# Nanobody substitutions against a Hypocreales ABM domain

A threonine on one strand of the target, an ABM domain-containing protein from Hypocreales, offers its backbone for hydrogen bonding beside a group of helices. The binder modelled against this site is a nanobody.

Target sequence: MAPIQLAAIITPKPGKAQRFLELFEACVKYVQANEPAVHRYELHKGVKDLNGGKEQFVVLEGYDDQEALDNHMKTAPVVAMLEAFEKEQLCDTEIIRTTTGPGLNKARI

Starting nanobody: AVQLQASGGGFVQPGGSLRLSCAASGFTFLPPAMGWFRQAPGKEREFVSAILWLGGSTYYADSVKGRFTISRDNSKNTVYLQMNSLRAEDTATYYCAAAILWTSNLDNESAYDYWGQGTQVTVSS

All structures and binding effects here are computed, and none is measured. Numbering runs sequentially along each chain and follows no antibody scheme.

At the start, the binder's CDR1 loop rests on target Asp70, Met73 and Lys74, CDR2 gathers around target Glu86, and CDR3 pairs with that threonine, Thr93. Each step alters the parent sequence, meaning the best binder so far.

## Leucine 54 to lysine, leucine 101 to tryptophan

Do Lys54 and Trp101 leave affinity intact? No, predicted affinity drops, and the parent sequence stays.

Leu54 lies against target Glu83, Glu86 and Lys87, and Leu101 against target Leu6, Met73, Ile95 and Arg97. The variant cannot be placed reliably. Tryptophan may overfill leucine's largely hydrophobic niche, but either substitution could be responsible.

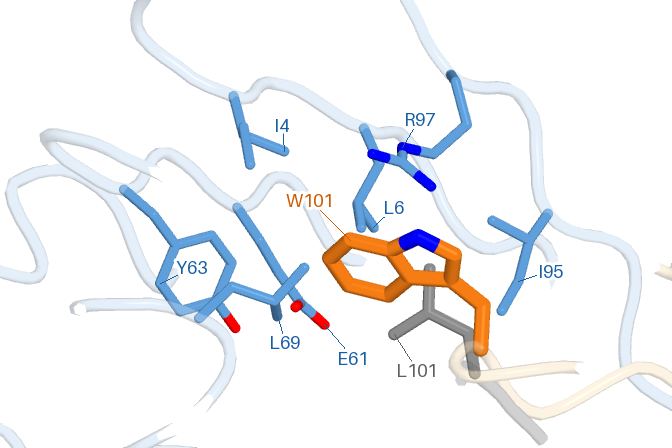
Leucine 101 (gray) to tryptophan (orange), overlaid on the parent's pose, with target Leu6, Leu69, Ile95, Arg97 and their neighbours in blue. Here and below, any dashes link polar atoms that lie close in one sampled model; the discussion ignores those that don't recur across predictions.

## Phenylalanine 29 to tyrosine, alanine 111 to glutamine

What would you expect from Tyr29 with Gln111? Expect much stronger binding, probably. Both enter the parent sequence.

Tyr29 keeps phenylalanine's contacts with target Asp70, Met73 and Lys74. Where Ala111 has no stable partner, Gln111 reaches target Glu94 and Ile95 and hydrogen-bonds to the Ile95 backbone. Binder Thr28 also gains a hydrogen bond to target Asp70, and Leu101 meets target Leu69. Glutamine's reach is a plausible explanation, though this step does not separate the substitutions.

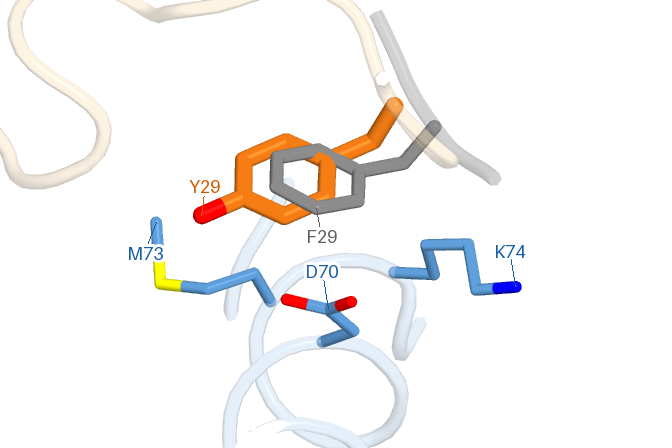
Phenylalanine 29 to tyrosine, with target Asp70, Met73 and Lys74.

## Glutamine 111 to phenylalanine

Would Phe111 hurt the binder's grip? Yes, modelled binding weakens sharply, so Gln111 stays.

The ring only grazes target Ile95, losing the backbone hydrogen bond and the contact with target Glu94. Since neither alanine nor phenylalanine makes that bond, this position appears to need both length and a polar tip.

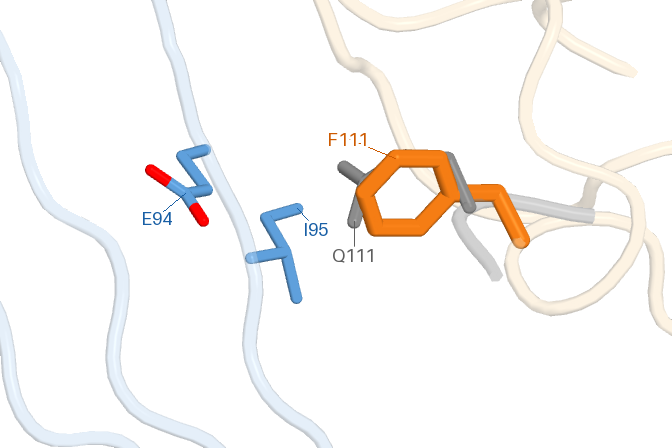
Glutamine 111 to phenylalanine, with target Glu94 and Ile95.

## Leucine 101 to tyrosine, asparagine 108 to aspartate

Is Tyr101 with Asp108 a good idea or a bad one? A bad one: predicted binding falls steeply, and neither is kept.

Leu101 nestles among mostly nonpolar target side chains, while Asn108 skims target Glu94. The variant has no dependable pose. Tyrosine could crowd the niche, aspartate could repel Glu94, or both.

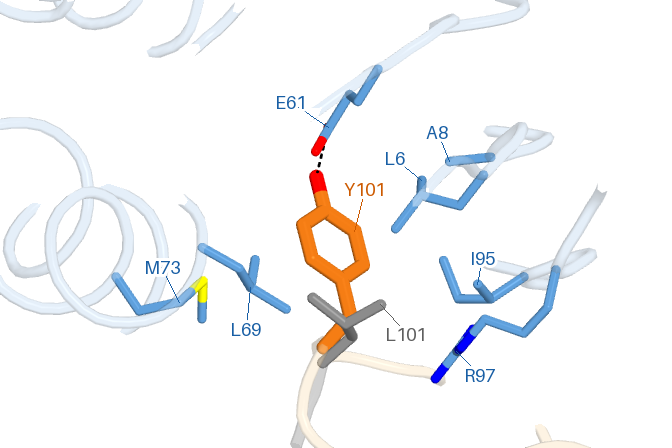
Leucine 101 to tyrosine, with target residues including Leu6, Leu69, Met73 and Ile95.

## Threonine 103 to serine, glutamate 109 to proline

Is Ser103 with Pro109 worth synthesizing for tighter binding? Probably not; computed binding looks unchanged, and the parent sequence stands.

Serine preserves threonine's hydrogen bond to the target's Thr93 backbone, suggesting that the methyl group is dispensable. Position 109 has no lasting target contact in either form.

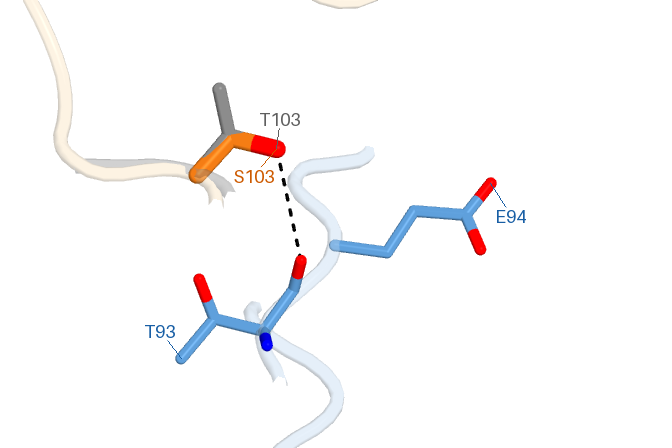
Threonine 103 to serine, with target Thr93 and Glu94.

## Proline 32 to phenylalanine, serine 57 to tyrosine

How does Phe32 with Tyr57 stack up against the parent sequence? Far behind in predicted binding, so both are dropped.

Pro32 brushes target Met73 and Leu82, while Ser57 hydrogen-bonds to target Glu86 through both backbone and side chain. With two large rings in their place, the binder's position becomes uncertain. Crowding or loss of serine's bonding may be the cause.

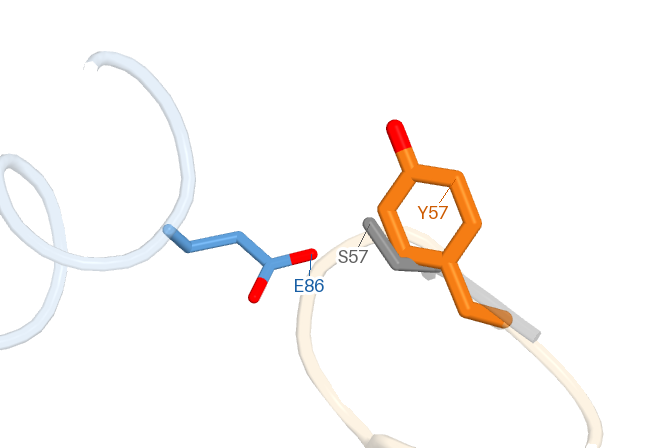
Serine 57 to tyrosine, with target Glu86.

## Threonine 28 to valine

Does Val28 leave affinity intact? Yes, predicted affinity holds, though without a gain Thr28 stays.

Similarly sized valine trades a hydrogen bond with target Asp70 for simple packing, and binder Asn105 gains a backbone hydrogen bond with target Thr93. The bond to Asp70 therefore seems optional.

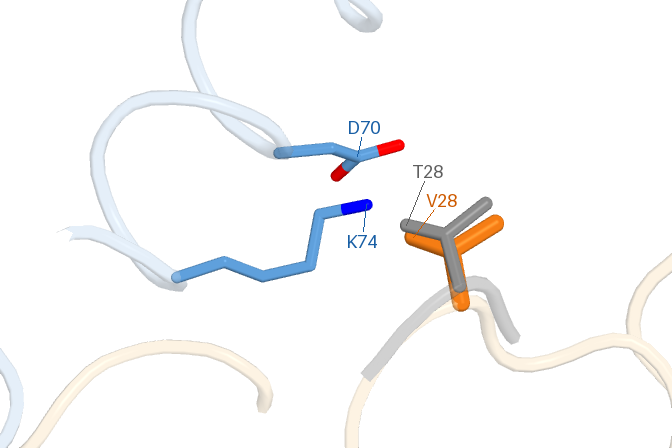
Threonine 28 to valine, with target Asp70 and Lys74.

## Serine 57 to lysine, tryptophan 102 to tyrosine

What would you expect from Lys57 with Tyr102? Expect roughly unchanged binding. The parent sequence remains.

Lys57 gives up serine's hydrogen bonds and only skims target Glu86 and Gln89. Tyr102 keeps tryptophan's packing against target Leu82, Phe85 and Thr93, loses Glu86, and adds a backbone hydrogen bond to Thr93. Both substitutions may be tolerated, or their effects may cancel.

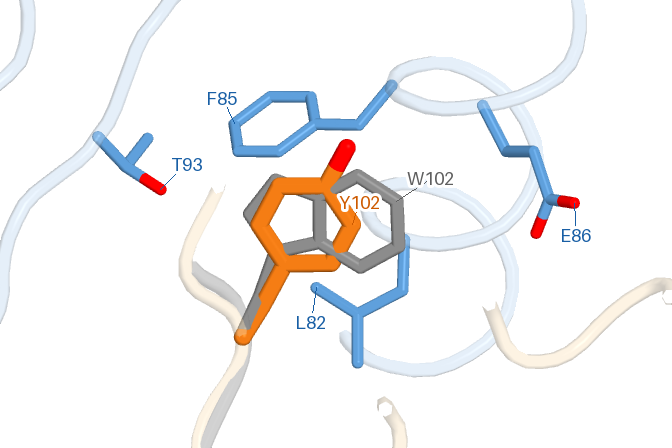
Tryptophan 102 to tyrosine, with target Leu82, Phe85, Glu86 and Thr93.

## Leucine 101 to alanine, tyrosine 114 to glutamine

Would Ala101 with Gln114 hurt the binder's grip? Yes, predicted binding is far weaker, and both are discarded.

No trustworthy pose emerges. Alanine is probably too short to replace leucine against target Leu6, Leu69, Met73, Ile95 and Arg97. Tyr114 makes no stable target contact, but replacing it could disturb CDR3's shape.

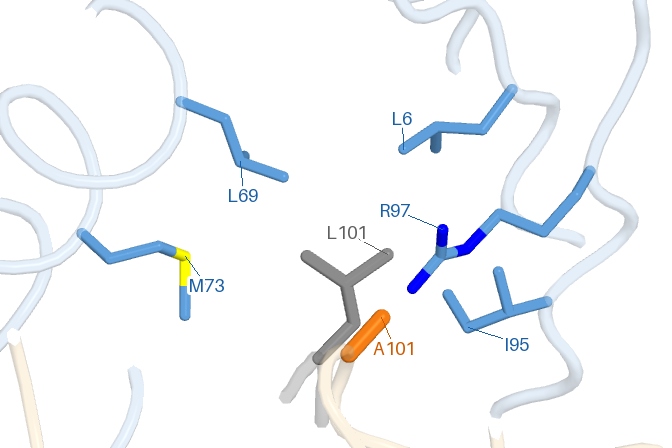
Leucine 101 to alanine, overlaid on the parent's pose, with target Leu6, Leu69, Met73, Ile95 and Arg97.

## Tryptophan 53 to leucine, asparagine 108 to lysine

Is Leu53 with Lys108 a good idea or a bad one? A good one: predicted affinity rises, and both join the parent sequence.

Trp53 hardly meets target Glu86, whereas Leu53 hydrogen-bonds to it through the backbone, perhaps because a smaller side chain lets CDR2 settle. Lys108 replaces asparagine's faint touch on target Glu94 with no steady contact. Nearby, binder Ser104 and Asn105 gain hydrogen bonds to target Asp92 and the Thr93 backbone, respectively. Either substitution could supply the benefit.

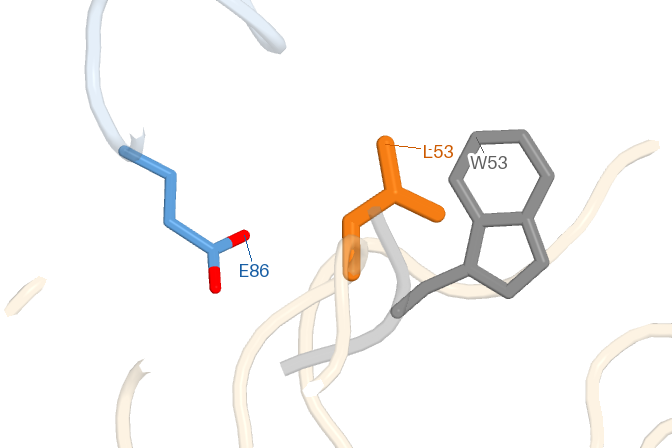
Tryptophan 53 to leucine, with target Glu86.

## Serine 104 to alanine

Is the Ala104 variant worth synthesizing for tighter binding? No, it is predicted to bind far worse, so Ser104 stays.

Serine pairs backbone to backbone with target Thr93, while its hydroxyl bonds to target Asp92 and the Thr93 backbone. Alanine lacks only that hydroxyl, yet the variant has no convincing pose. The hydroxyl probably helps pin CDR3 to the strand.

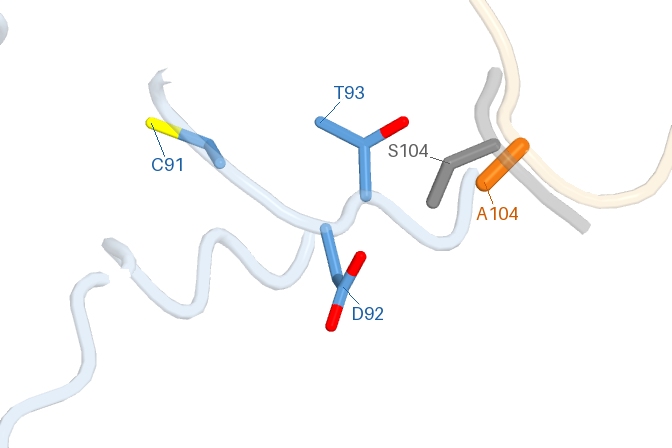
Serine 104 to alanine, with target Cys91, Asp92 and Thr93.

## Tyrosine 29 to histidine, leucine 53 to threonine

How does His29 with Thr53 compare with the parent sequence? Behind it in modelled binding, so neither is retained.

The smaller histidine keeps target Asp70 but loses Met73 and Lys74. Thr53 loses the backbone bond to target Glu86, and binder Leu54 gives up target Glu86 and Lys87 while gaining Leu82. Both loops shed contacts, so either may explain the decline.

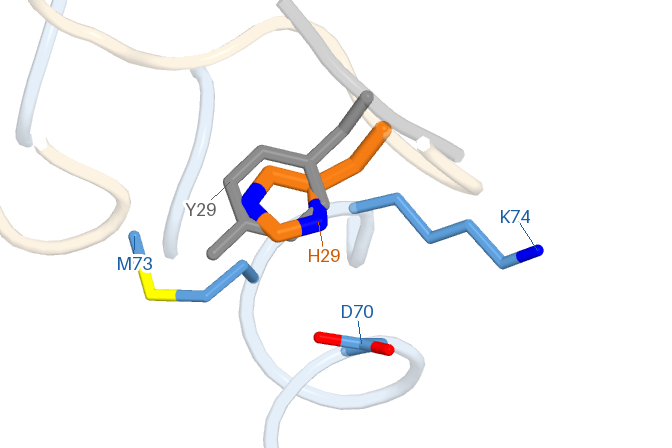
Tyrosine 29 to histidine, with target Asp70, Met73 and Lys74.

## Asparagine 105 to lysine

Does Lys105 leave affinity unchanged? No, predicted affinity actually increases, and Lys105 enters the parent sequence.

Asparagine's hydrogen bond to the target's Thr93 backbone gives way to packing against target Glu94. The new salt bridge to Glu94 comes from another binder residue, Lys108. Positive charge seems to suit this acidic strand, with part of the benefit arising indirectly.

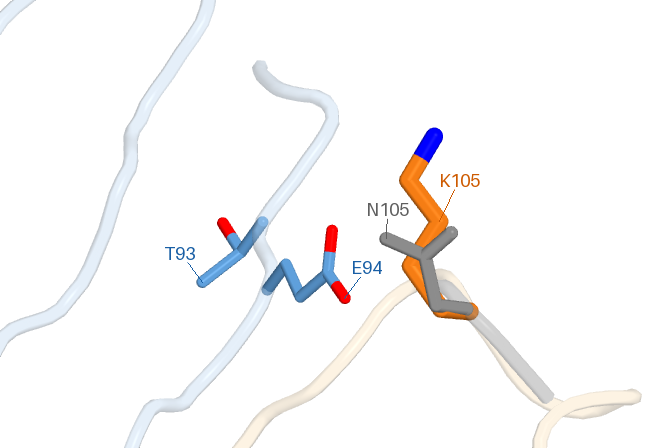
Asparagine 105 to lysine, with target Thr93 and Glu94.

## Glycine 55 to leucine, lysine 105 to asparagine

What would you expect from Leu55 with Asn105? Expect weaker binding, most likely. The parent sequence stays.

Where glycine grazes target Glu86, Leu55 makes a backbone hydrogen bond to it and rests against both Glu86 and Lys87. Asn105 recovers its bond to target Thr93, but Ser104's hydrogen bond to target Asp92 and Lys108's salt bridge disappear. The added CDR2 contacts apparently cannot offset losing Lys105.

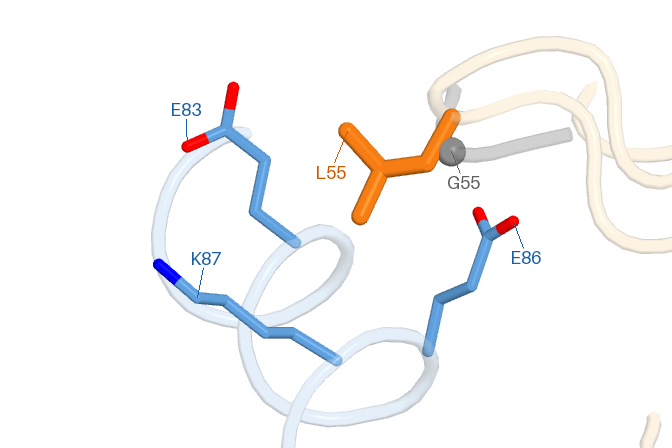
Glycine 55 to leucine, with target Glu83, Glu86 and Lys87.

## Leucine 52 to arginine, lysine 105 to asparagine

Would Arg52 with Asn105 hurt the binder's grip? Yes, computed binding weakens, and neither is adopted.

Arginine lies against target Glu86 as leucine does, without forming a salt bridge. Asn105 only brushes target Thr93 and Glu94, and the same bonds from binder Ser104 and Lys108 vanish again. This points to the loss of Lys105, although arginine's own effect is unresolved.

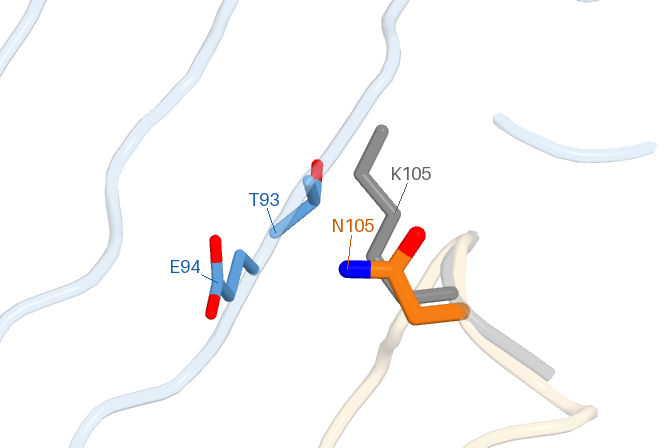
Lysine 105 to asparagine, with target Thr93 and Glu94.

## Serine 104 to histidine

Is His104 a good idea or a bad one? A bad one: predicted binding drops, and Ser104 remains.

Histidine still bonds to target Thr93 and adds the Cys91 backbone, but loses serine's hydrogen bond to Asp92, which now forms a salt bridge with binder Lys105. Meanwhile, Leu101 loses target Met73 and Gln111 loses target Glu94. The bulkier ring may preserve local bonding at the cost of shifting the rest of CDR3.

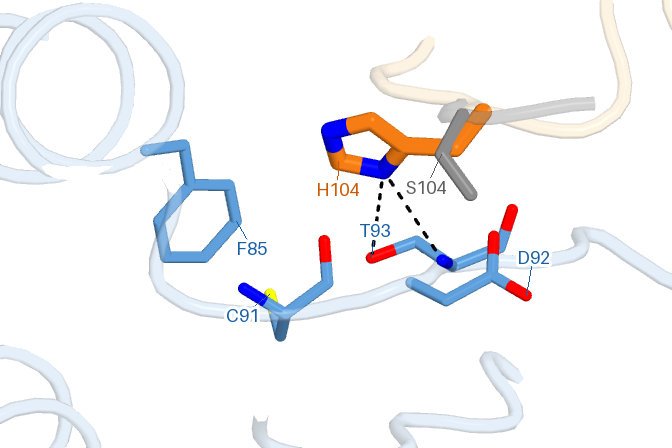
Serine 104 to histidine, with target Phe85, Cys91, Asp92 and Thr93.

## What the target wants from a binder

The best design carries Tyr29, Leu53, Lys105, Lys108 and Gln111, and is predicted to bind far better than the start, with a confidently modelled interface.

Final nanobody: AVQLQASGGGFVQPGGSLRLSCAASGFTYLPPAMGWFRQAPGKEREFVSAILLLGGSTYYADSVKGRFTISRDNSKNTVYLQMNSLRAEDTATYYCAAAILWTSKLDKESQYDYWGQGTQVTVSS

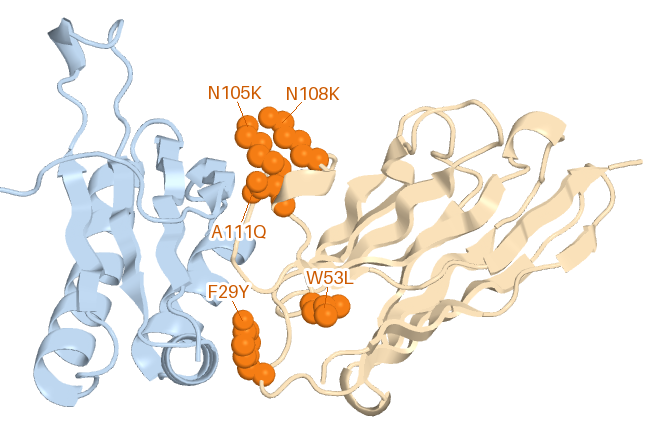
The final complex, with the target pale blue, the binder pale orange and side chains that differ from the start as orange spheres.

The predictions favor a CDR3 fastened along the target's strand. That means a small hydroxyl-bearing serine at 104 for target Asp92 and Thr93, glutamine at 111 for the Ile95 backbone, and lysines at 105 and 108 beside Glu94. Binder Asp113, never varied, forms a salt bridge with target Arg97.

They also favor a medium-sized hydrophobic leucine at 101 and accommodate tryptophan or tyrosine at 102, against target Leu82 and Phe85. On the helices, binder Tyr29 covers target Asp70, Met73 and Lys74, while CDR2 holds target Glu86. Binder positions 28, 103 and 109 tolerate the substitutions tried.

The predictions disfavor alanine or histidine at 104, phenylalanine at 111 and asparagine at 105. Resizing Leu101, placing rings at 32 and 57, and combining His29 with Thr53 also look best avoided, though that evidence comes only from paired substitutions.